# Substitutions in a minibinder against Legionella ribosome-binding factor A

The starting design was a 63-residue minibinder, two helices joined by a loop, lying across helices and strands of ribosome-binding factor A from Legionella pneumophila subsp. pneumophila.

Target: MSNNFKRTDRIAEMIQRKLALIIPQEIKDPRLKGFVTISAVKVAADLGHAKIYFTVLNEDKSVVTNILNGAASYLRSALARSITLRTVPQLHFIYDESIEYGQRLSRLIDEVNPPDSSSDDNN

Starting binder: MKKLKELLKELKKFRKKVRRRYRNARRLPKPNEGAVKEFKKLLKKANKWERKLRKRIKKAKKQ

Computed backbone of the complex, before any changes:
């Protein structure tokens, strides 16, 4: 029972580290030169699917998402050659919305706690 | 009050997620310094927002 939790976490960490090297090696699209970063990996309990969360700087997140998911089968094959798992999960690339969600949270917090502009006004 | 406590709960979940994102990005074999910096900044903001929200919850309890 407890070993199953460690197994999926170890698989997720391994996938994250390997994909961080595989993606720049295998995908030469210049739009990925904006430094795609794998920020998290979540592997399903049945090991059939993995959610690959990523960020990208100074690039269109929709374009990068399409490139990565369009290459998902190819990247899965490259990953399979790099790791010793019997079953390599299907990859689903998801843009990490953490920054945008943080902006929404900031607005919600301001609604219930109006901005303290008087103490922060230096000019 | 119930809206404030729900927002605090969501903020605490968010801070935990951002901390994990920061740790993951920093520990990659070839860390992207820009991404590490952005998650660090976001973590700092989440800590500040929690303080603000806790003050509001405390103030609301006096009503």
């Amino acid at each position: 029972m407890s070993n199953n939790f460690k197994r999926t976490d170890r698989i997720a960490e391994m996938i994250q580290r390997k994909l961080a090297l595989i993606i720049p090696q295998e995908i030469k699209d210049p739009r990925l030169k904006g430094f795609v970063t794998i920020s998290a990996v979540k592997v399903a309990a049945d090991l059939g699917h993995a959610k690959i969360y990523f960020t990208v700087l100074n690039e269109d997140k929709s374009v990068v998402t399409n490139i990565l998911n369009g290459a998902a089968s190819y990247l899965r094959s490259a990953l399979a050659r790099s790791i010793t798992l019997r079953t390599v999960p299907q990859l689903h690339f998801i843009y990490d919305e953490s920054i945008e969600y943080g902006q929404r949270l900031s607005r919600l917090i301001d609604e219930v706690n109006p901005p303290d502009s008087s103490s922060d006004d230096n000019n | 009050m119930k809206k404030l406590k729900e927002l605090l709960k969501e903020l605490k979940k968010f801070r935990k997620k951002v901390r994990r994102r920061y740790r993951n990005a920093r520990r990659l074999p070839k860390p992207n310094e820009g991404a590490v910096k952005e998650f660090k900044k976001l973590l700092k903001k989440a800590n500040k927002w929690e303080r603000k929200l806790r003050k509001r919850i405390k103030k609301a309890k006096k009503q």

All structures here, and every gain, loss or tie, were computed rather than measured. Binder L4, L7, L11, F14, L42 and W49 lined the target helix running from S98 to V112. Binder R21, A35 and F39 faced the target's strands, while the loop rested near target Q16, R17 and L21. Each variant was built on the best design so far, the incumbent, and compared with it.

## F39->Q

Binder F39 packed against target S39 and T55. There was reason to expect that glutamine made binding much weaker. No reliable pose emerged, perhaps because a flexible amide could not cover the strands as the ring had.

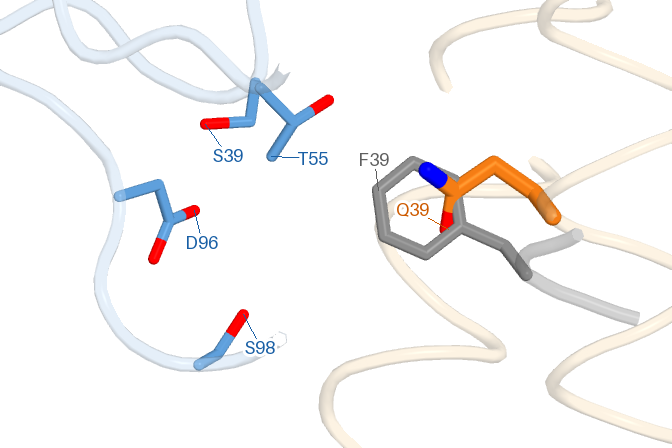
Binder F39->Q near target S39, T55, D96 and S98, with the old side chain gray, the new one orange and target residues blue. These views use one predicted model apiece and draw its polar contacts as dashes; some don't hold up in repeat predictions, and the text doesn't count them.

## L4->I and F39->I

Binder L4 touched target V112, and F39 lay on the strands. The double-isoleucine form was predicted to grip far less tightly and had no dependable placement. Both sites stayed hydrophobic, so shape may have mattered, though neither substitution was isolated.

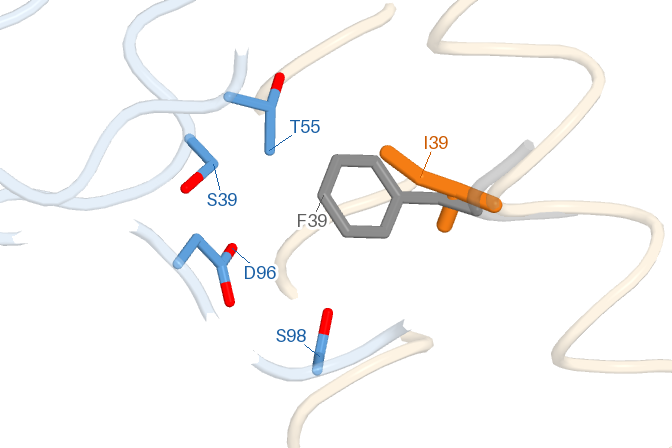
Binder F39->I beside target S39, T55, D96 and S98.

## E10->D

Binder E10 only grazed target Y101. Modelled binding under E10->D was preserved. The shorter acid grazed the same tyrosine, suggesting that little depended on its reach.

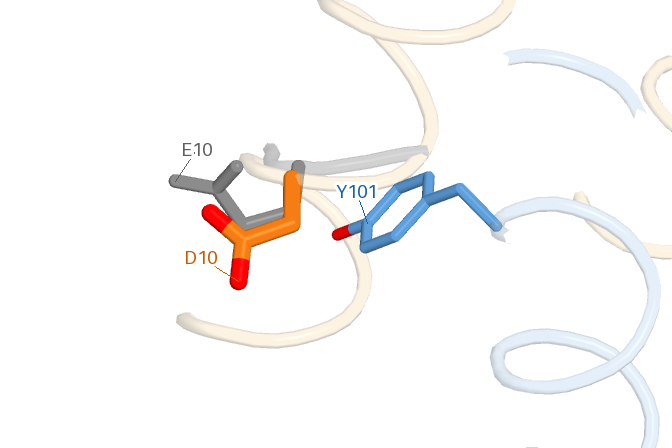
Binder E10->D with target Y101.

## E10->R

This substitution reversed the charge at the same glancing contact. Predicted recognition was intact. Arginine brushed target Y101, L105 and L108, apparently too lightly to matter, and the starting design remained the incumbent.

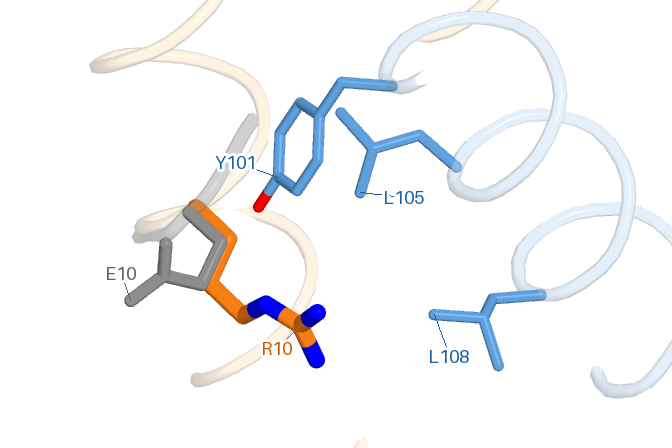
Binder E10->R with target Y101, L105 and L108.

## R21->A

Binder R21 packed on target S39, A40 and D96 and formed a salt bridge with D96. After R21->A, the binder was expected to bind far more loosely. Its placement became uncertain, plausibly because alanine offered neither the charge nor the long packing surface.

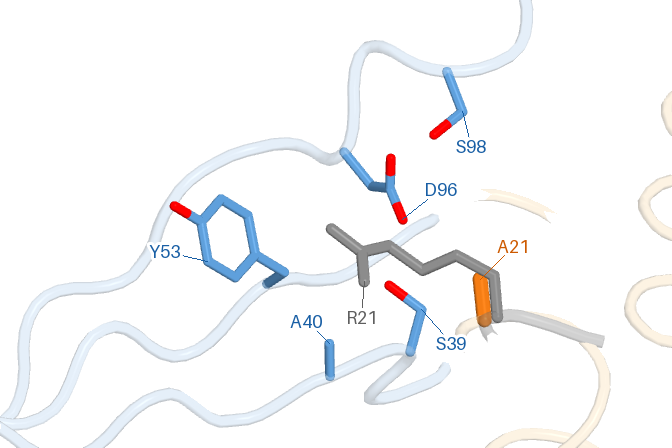
Binder R21->A laid onto the earlier pose, with target S39, A40, Y53, D96 and S98.

## P29->Y, N32->V, E38->W and R56->F

Binder P29 sat on target R17 and L21, N32 hydrogen-bonded to T37, E38 skimmed L57 and I99, and R56 touched N113. There was reason to expect much weaker binding from this set. It gave no convincing complex. Altered loop geometry, a lost hydrogen bond or added bulk could each have contributed.

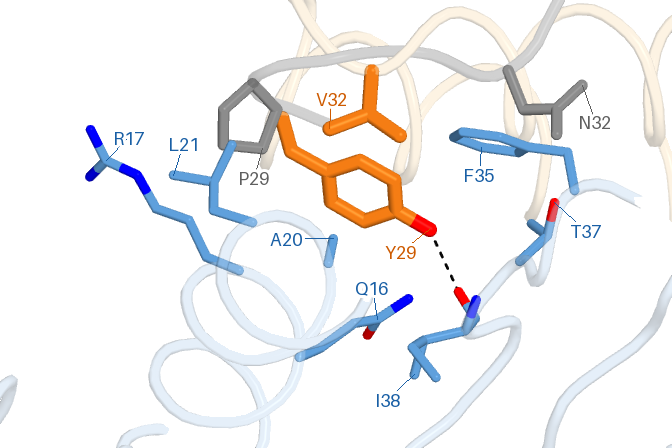
Binder P29->Y and N32->V among target Q16, R17, A20, L21, F35, T37 and I38.

## K3->N, F14->P, L28->Y and N32->D

Binder K3 had no steady partner, F14 nestled against target S98, Y101, G102 and L105, L28 touched Q16, and N32 bonded to T37. This form was predicted to grip far less tightly, without settling into a pose. Proline was a reasonable suspect, since it removes the ring and disrupts helices, but it was not tested alone.

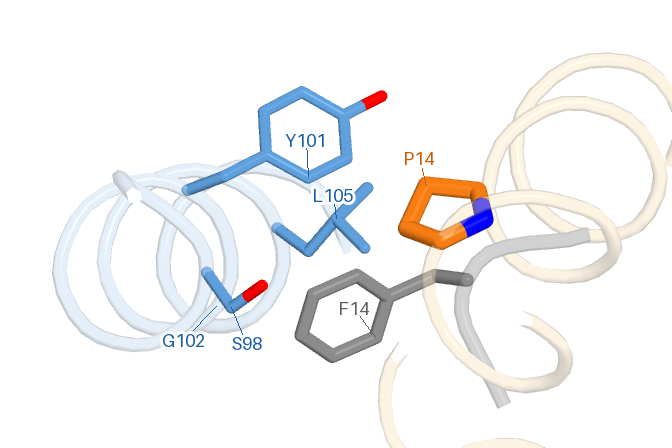
Binder F14->P laid onto the earlier pose, with target S98, Y101, G102 and L105.

## F39->E

Here an acid replaced the ring lying on target S39 and T55. Computed binding was severely impaired, and no trustworthy pose was found. As with glutamine, lost nonpolar coverage was a likely cause, possibly compounded by repulsion from target D96.

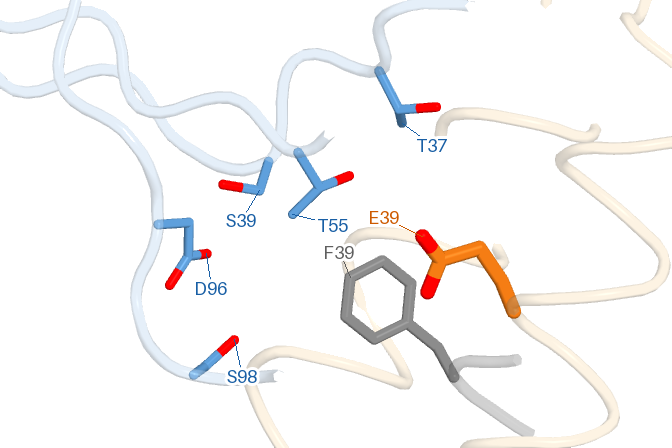
Binder F39->E near target T37, S39, T55, D96 and S98.

## L11->H, F14->Y, R21->L and F39->I

Binder L11 and F14 packed on the target helix, L11 against I109, while R21 and F39 met the strands. Predicted recognition was much poorer, with no clear docking arrangement. The result echoed earlier losses involving binder positions 21 and 39, but could not be assigned to one substitution.

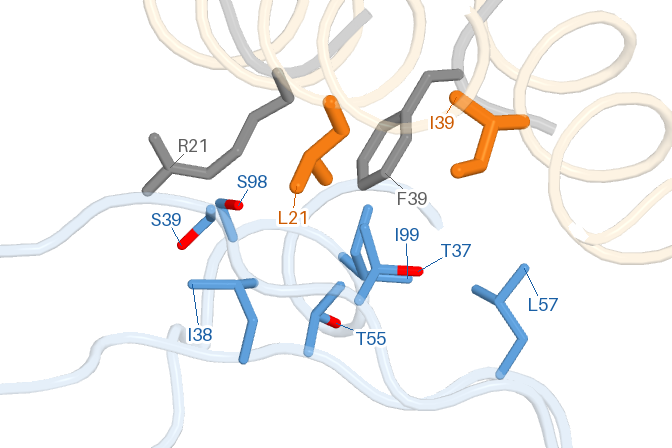
Binder R21->L and F39->I with target T37, I38, S39, T55, L57, S98 and I99.

## K30->H and F39->M

Binder K30 leaned on target L21, and F39 on S39 and T55. After these substitutions, the binder was expected to bind more loosely, though the drop was smaller than for other variants at position 39. The pose was still uncertain. Methionine may have partly imitated the ring, but the histidine confounded that reading.

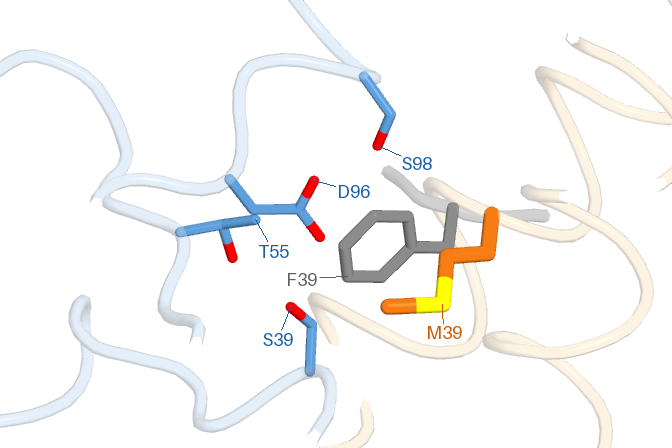
Binder F39->M near target S39, T55, D96 and S98.

## W49->D

Binder W49 packed on target G102, S106 and I109. There was reason to expect that aspartate made binding stronger, and this variant became the incumbent.

D49 still packed on target S106 and I109 and now hydrogen-bonded to S106, as did binder K45. Binder L7 gained target V112 and L28 gained R17, although N24 lost its bond to the S39 backbone. Satisfying the serine hydroxyl probably helped enough to outweigh the like charge of nearby target D110.

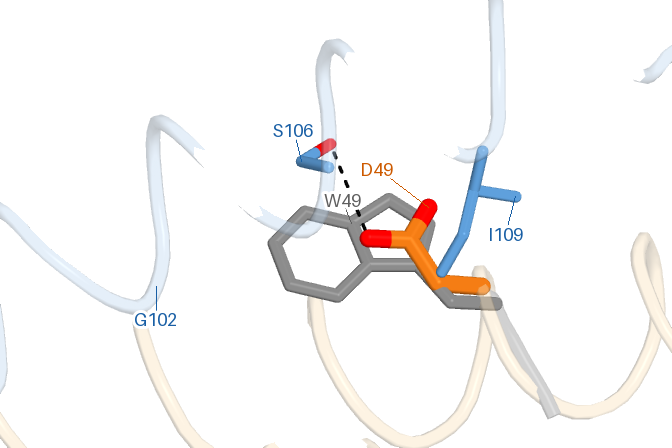
Binder W49->D with target G102, S106 and I109.

## K45->T and D49->S

Binder K45 and D49 both hydrogen-bonded to target S106. The threonine-serine form was predicted to grip less tightly and was dropped. Binder T45 hardly reached S106, and S49 kept only its packing on target I109. Losing both bonds with these shorter side chains was a plausible explanation, though several contacts elsewhere also disappeared.

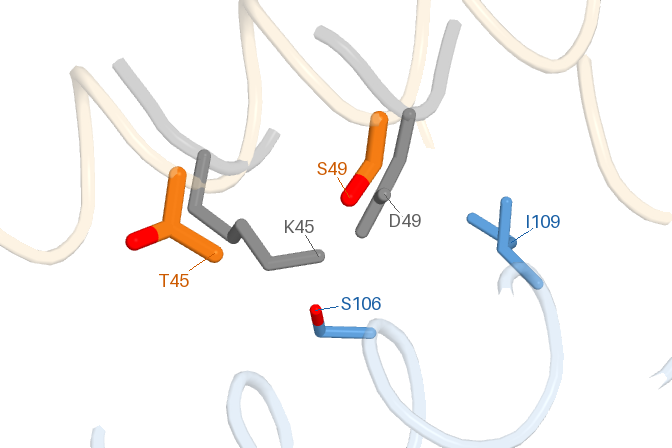
Binder D49->S and K45->T with target S106 and I109.

## L11->P, R21->Y, A35->L and L42->E

Binder L11 packed on target L105 and I109, R21 paired with D96, A35 touched T37, and L42 lay on S98 and I99. Modelled binding was heavily impaired, leaving no credible pose. A helical proline, a missing salt bridge and an acid in a nonpolar contact were all possible causes, and the leucine's effect could not be separated.

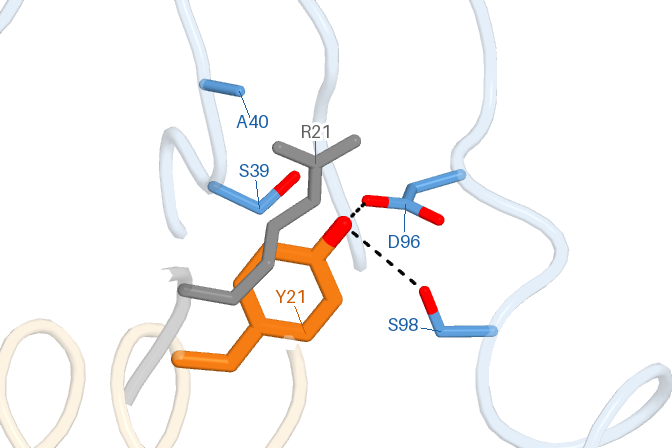
Binder R21->Y near target S39, A40, D96 and S98.

## A35->V and K45->Q

Binder A35 touched target T37, and K45 bonded to S106. Predicted recognition was better, so both substitutions joined D49 in the incumbent.

Binder V35 reached target T37, T55 and L57, while Q45 kept the S106 bond. Binder N24 gained hydrogen bonds to target Q16 and S39, though R21 and L28 lost some packing. Fuller coverage by valine could explain the gain, but neither substitution was tested alone.

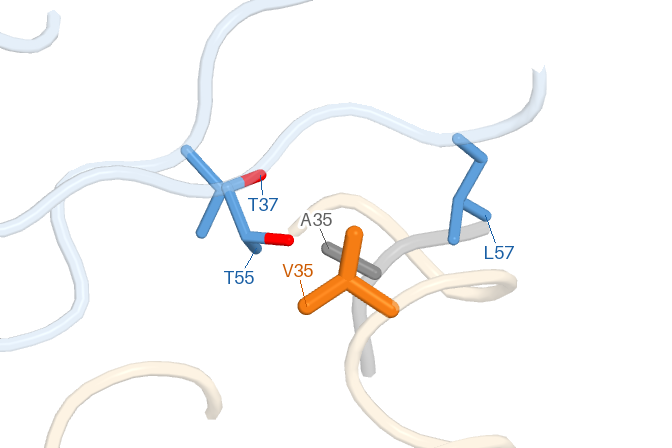
Binder A35->V with target T37, T55 and L57.

## E10->D and E38->M

In this incumbent, binder E10 packed on and hydrogen-bonded to target Y101, and E38 packed on I99. After the substitutions, the binder was expected to bind as before, and neither was kept. Binder D10 merely brushed target Y101 and L105, while M38 retained I99. The lost hydrogen bond either mattered little or was offset by methionine.

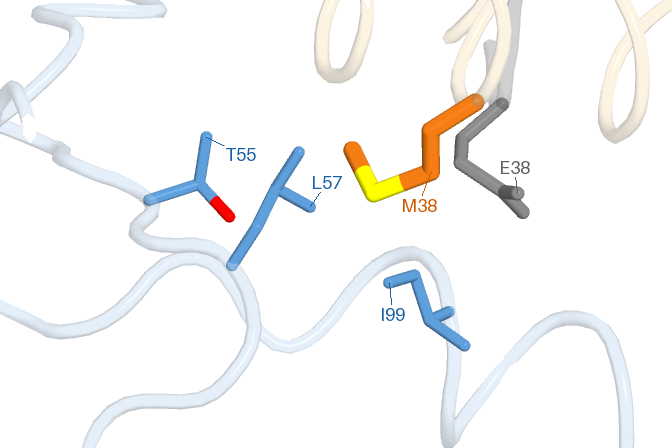
Binder E38->M with target T55, L57 and I99.

## A25->V, G34->E, E38->M and K55->R

Binder A25 grazed target T37, G34 grazed L57, E38 touched I99, and K55 had no steady contact. There was reason to expect stronger binding from this combination, and all four substitutions were kept.

Binder V25 packed on target T37 and S39, and M38 on L57 and I99. Binder E34 and R55 added no contacts, and Q45 lost its bond to target S106. Broader nonpolar packing was the likeliest benefit, although individual contributions remained unresolved.

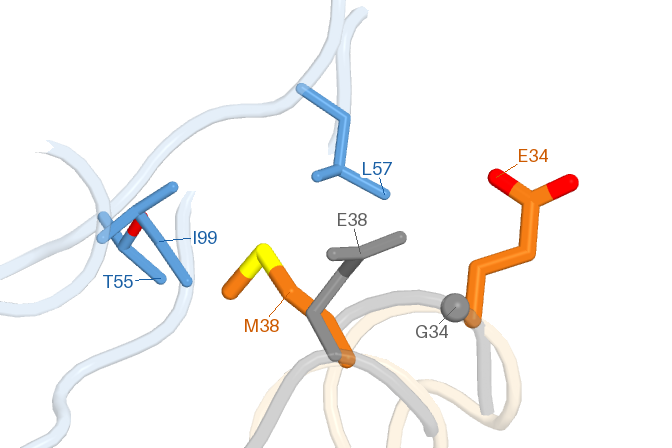
Binder E38->M and G34->E with target T55, L57 and I99.

## What the target wants from a binder

That last variant was the best overall, with a confidently modelled interface and far better predicted binding than the start. It carried A25->V, G34->E, A35->V, E38->M, K45->Q, W49->D and K55->R.

Final binder: MKKLKELLKELKKFRKKVRRRYRNVRRLPKPNEEVVKMFKKLLKQANKDERKLRRRIKKAKKQ

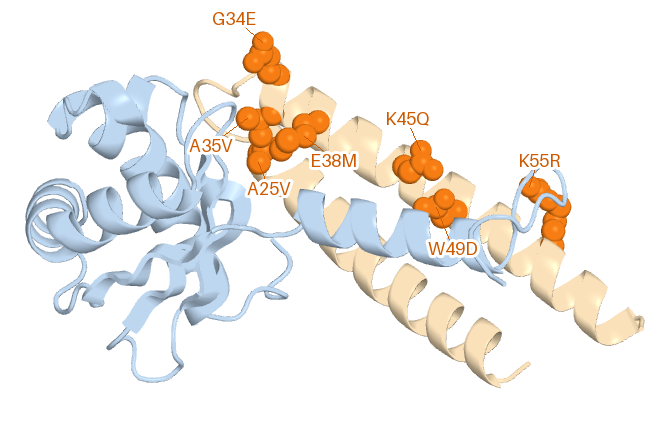
The final complex, with the target pale blue, the binder pale orange and side chains differing from the start as orange spheres.

The predictions favored keeping binder R21 against target D96 and an aromatic F39 over target S39. Binder L4, L7, L11, F14, L42 and L53 supplied nonpolar packing along the target helix. Modest hydrophobic side chains at binder positions 25, 35 and 38 appeared to suit the patch formed by target T37, T55, L57 and I99, though that evidence came from combinations.

At binder position 49, the predictions preferred a hydrogen-bonding aspartate to tryptophan beside target S106, while position 10 tolerated either charge. They argued against glutamine or glutamate at binder position 39, alanine at 21, and shortening 45 and 49 together. Prolines in the first helix also looked worth avoiding, although they were only tried alongside other substitutions.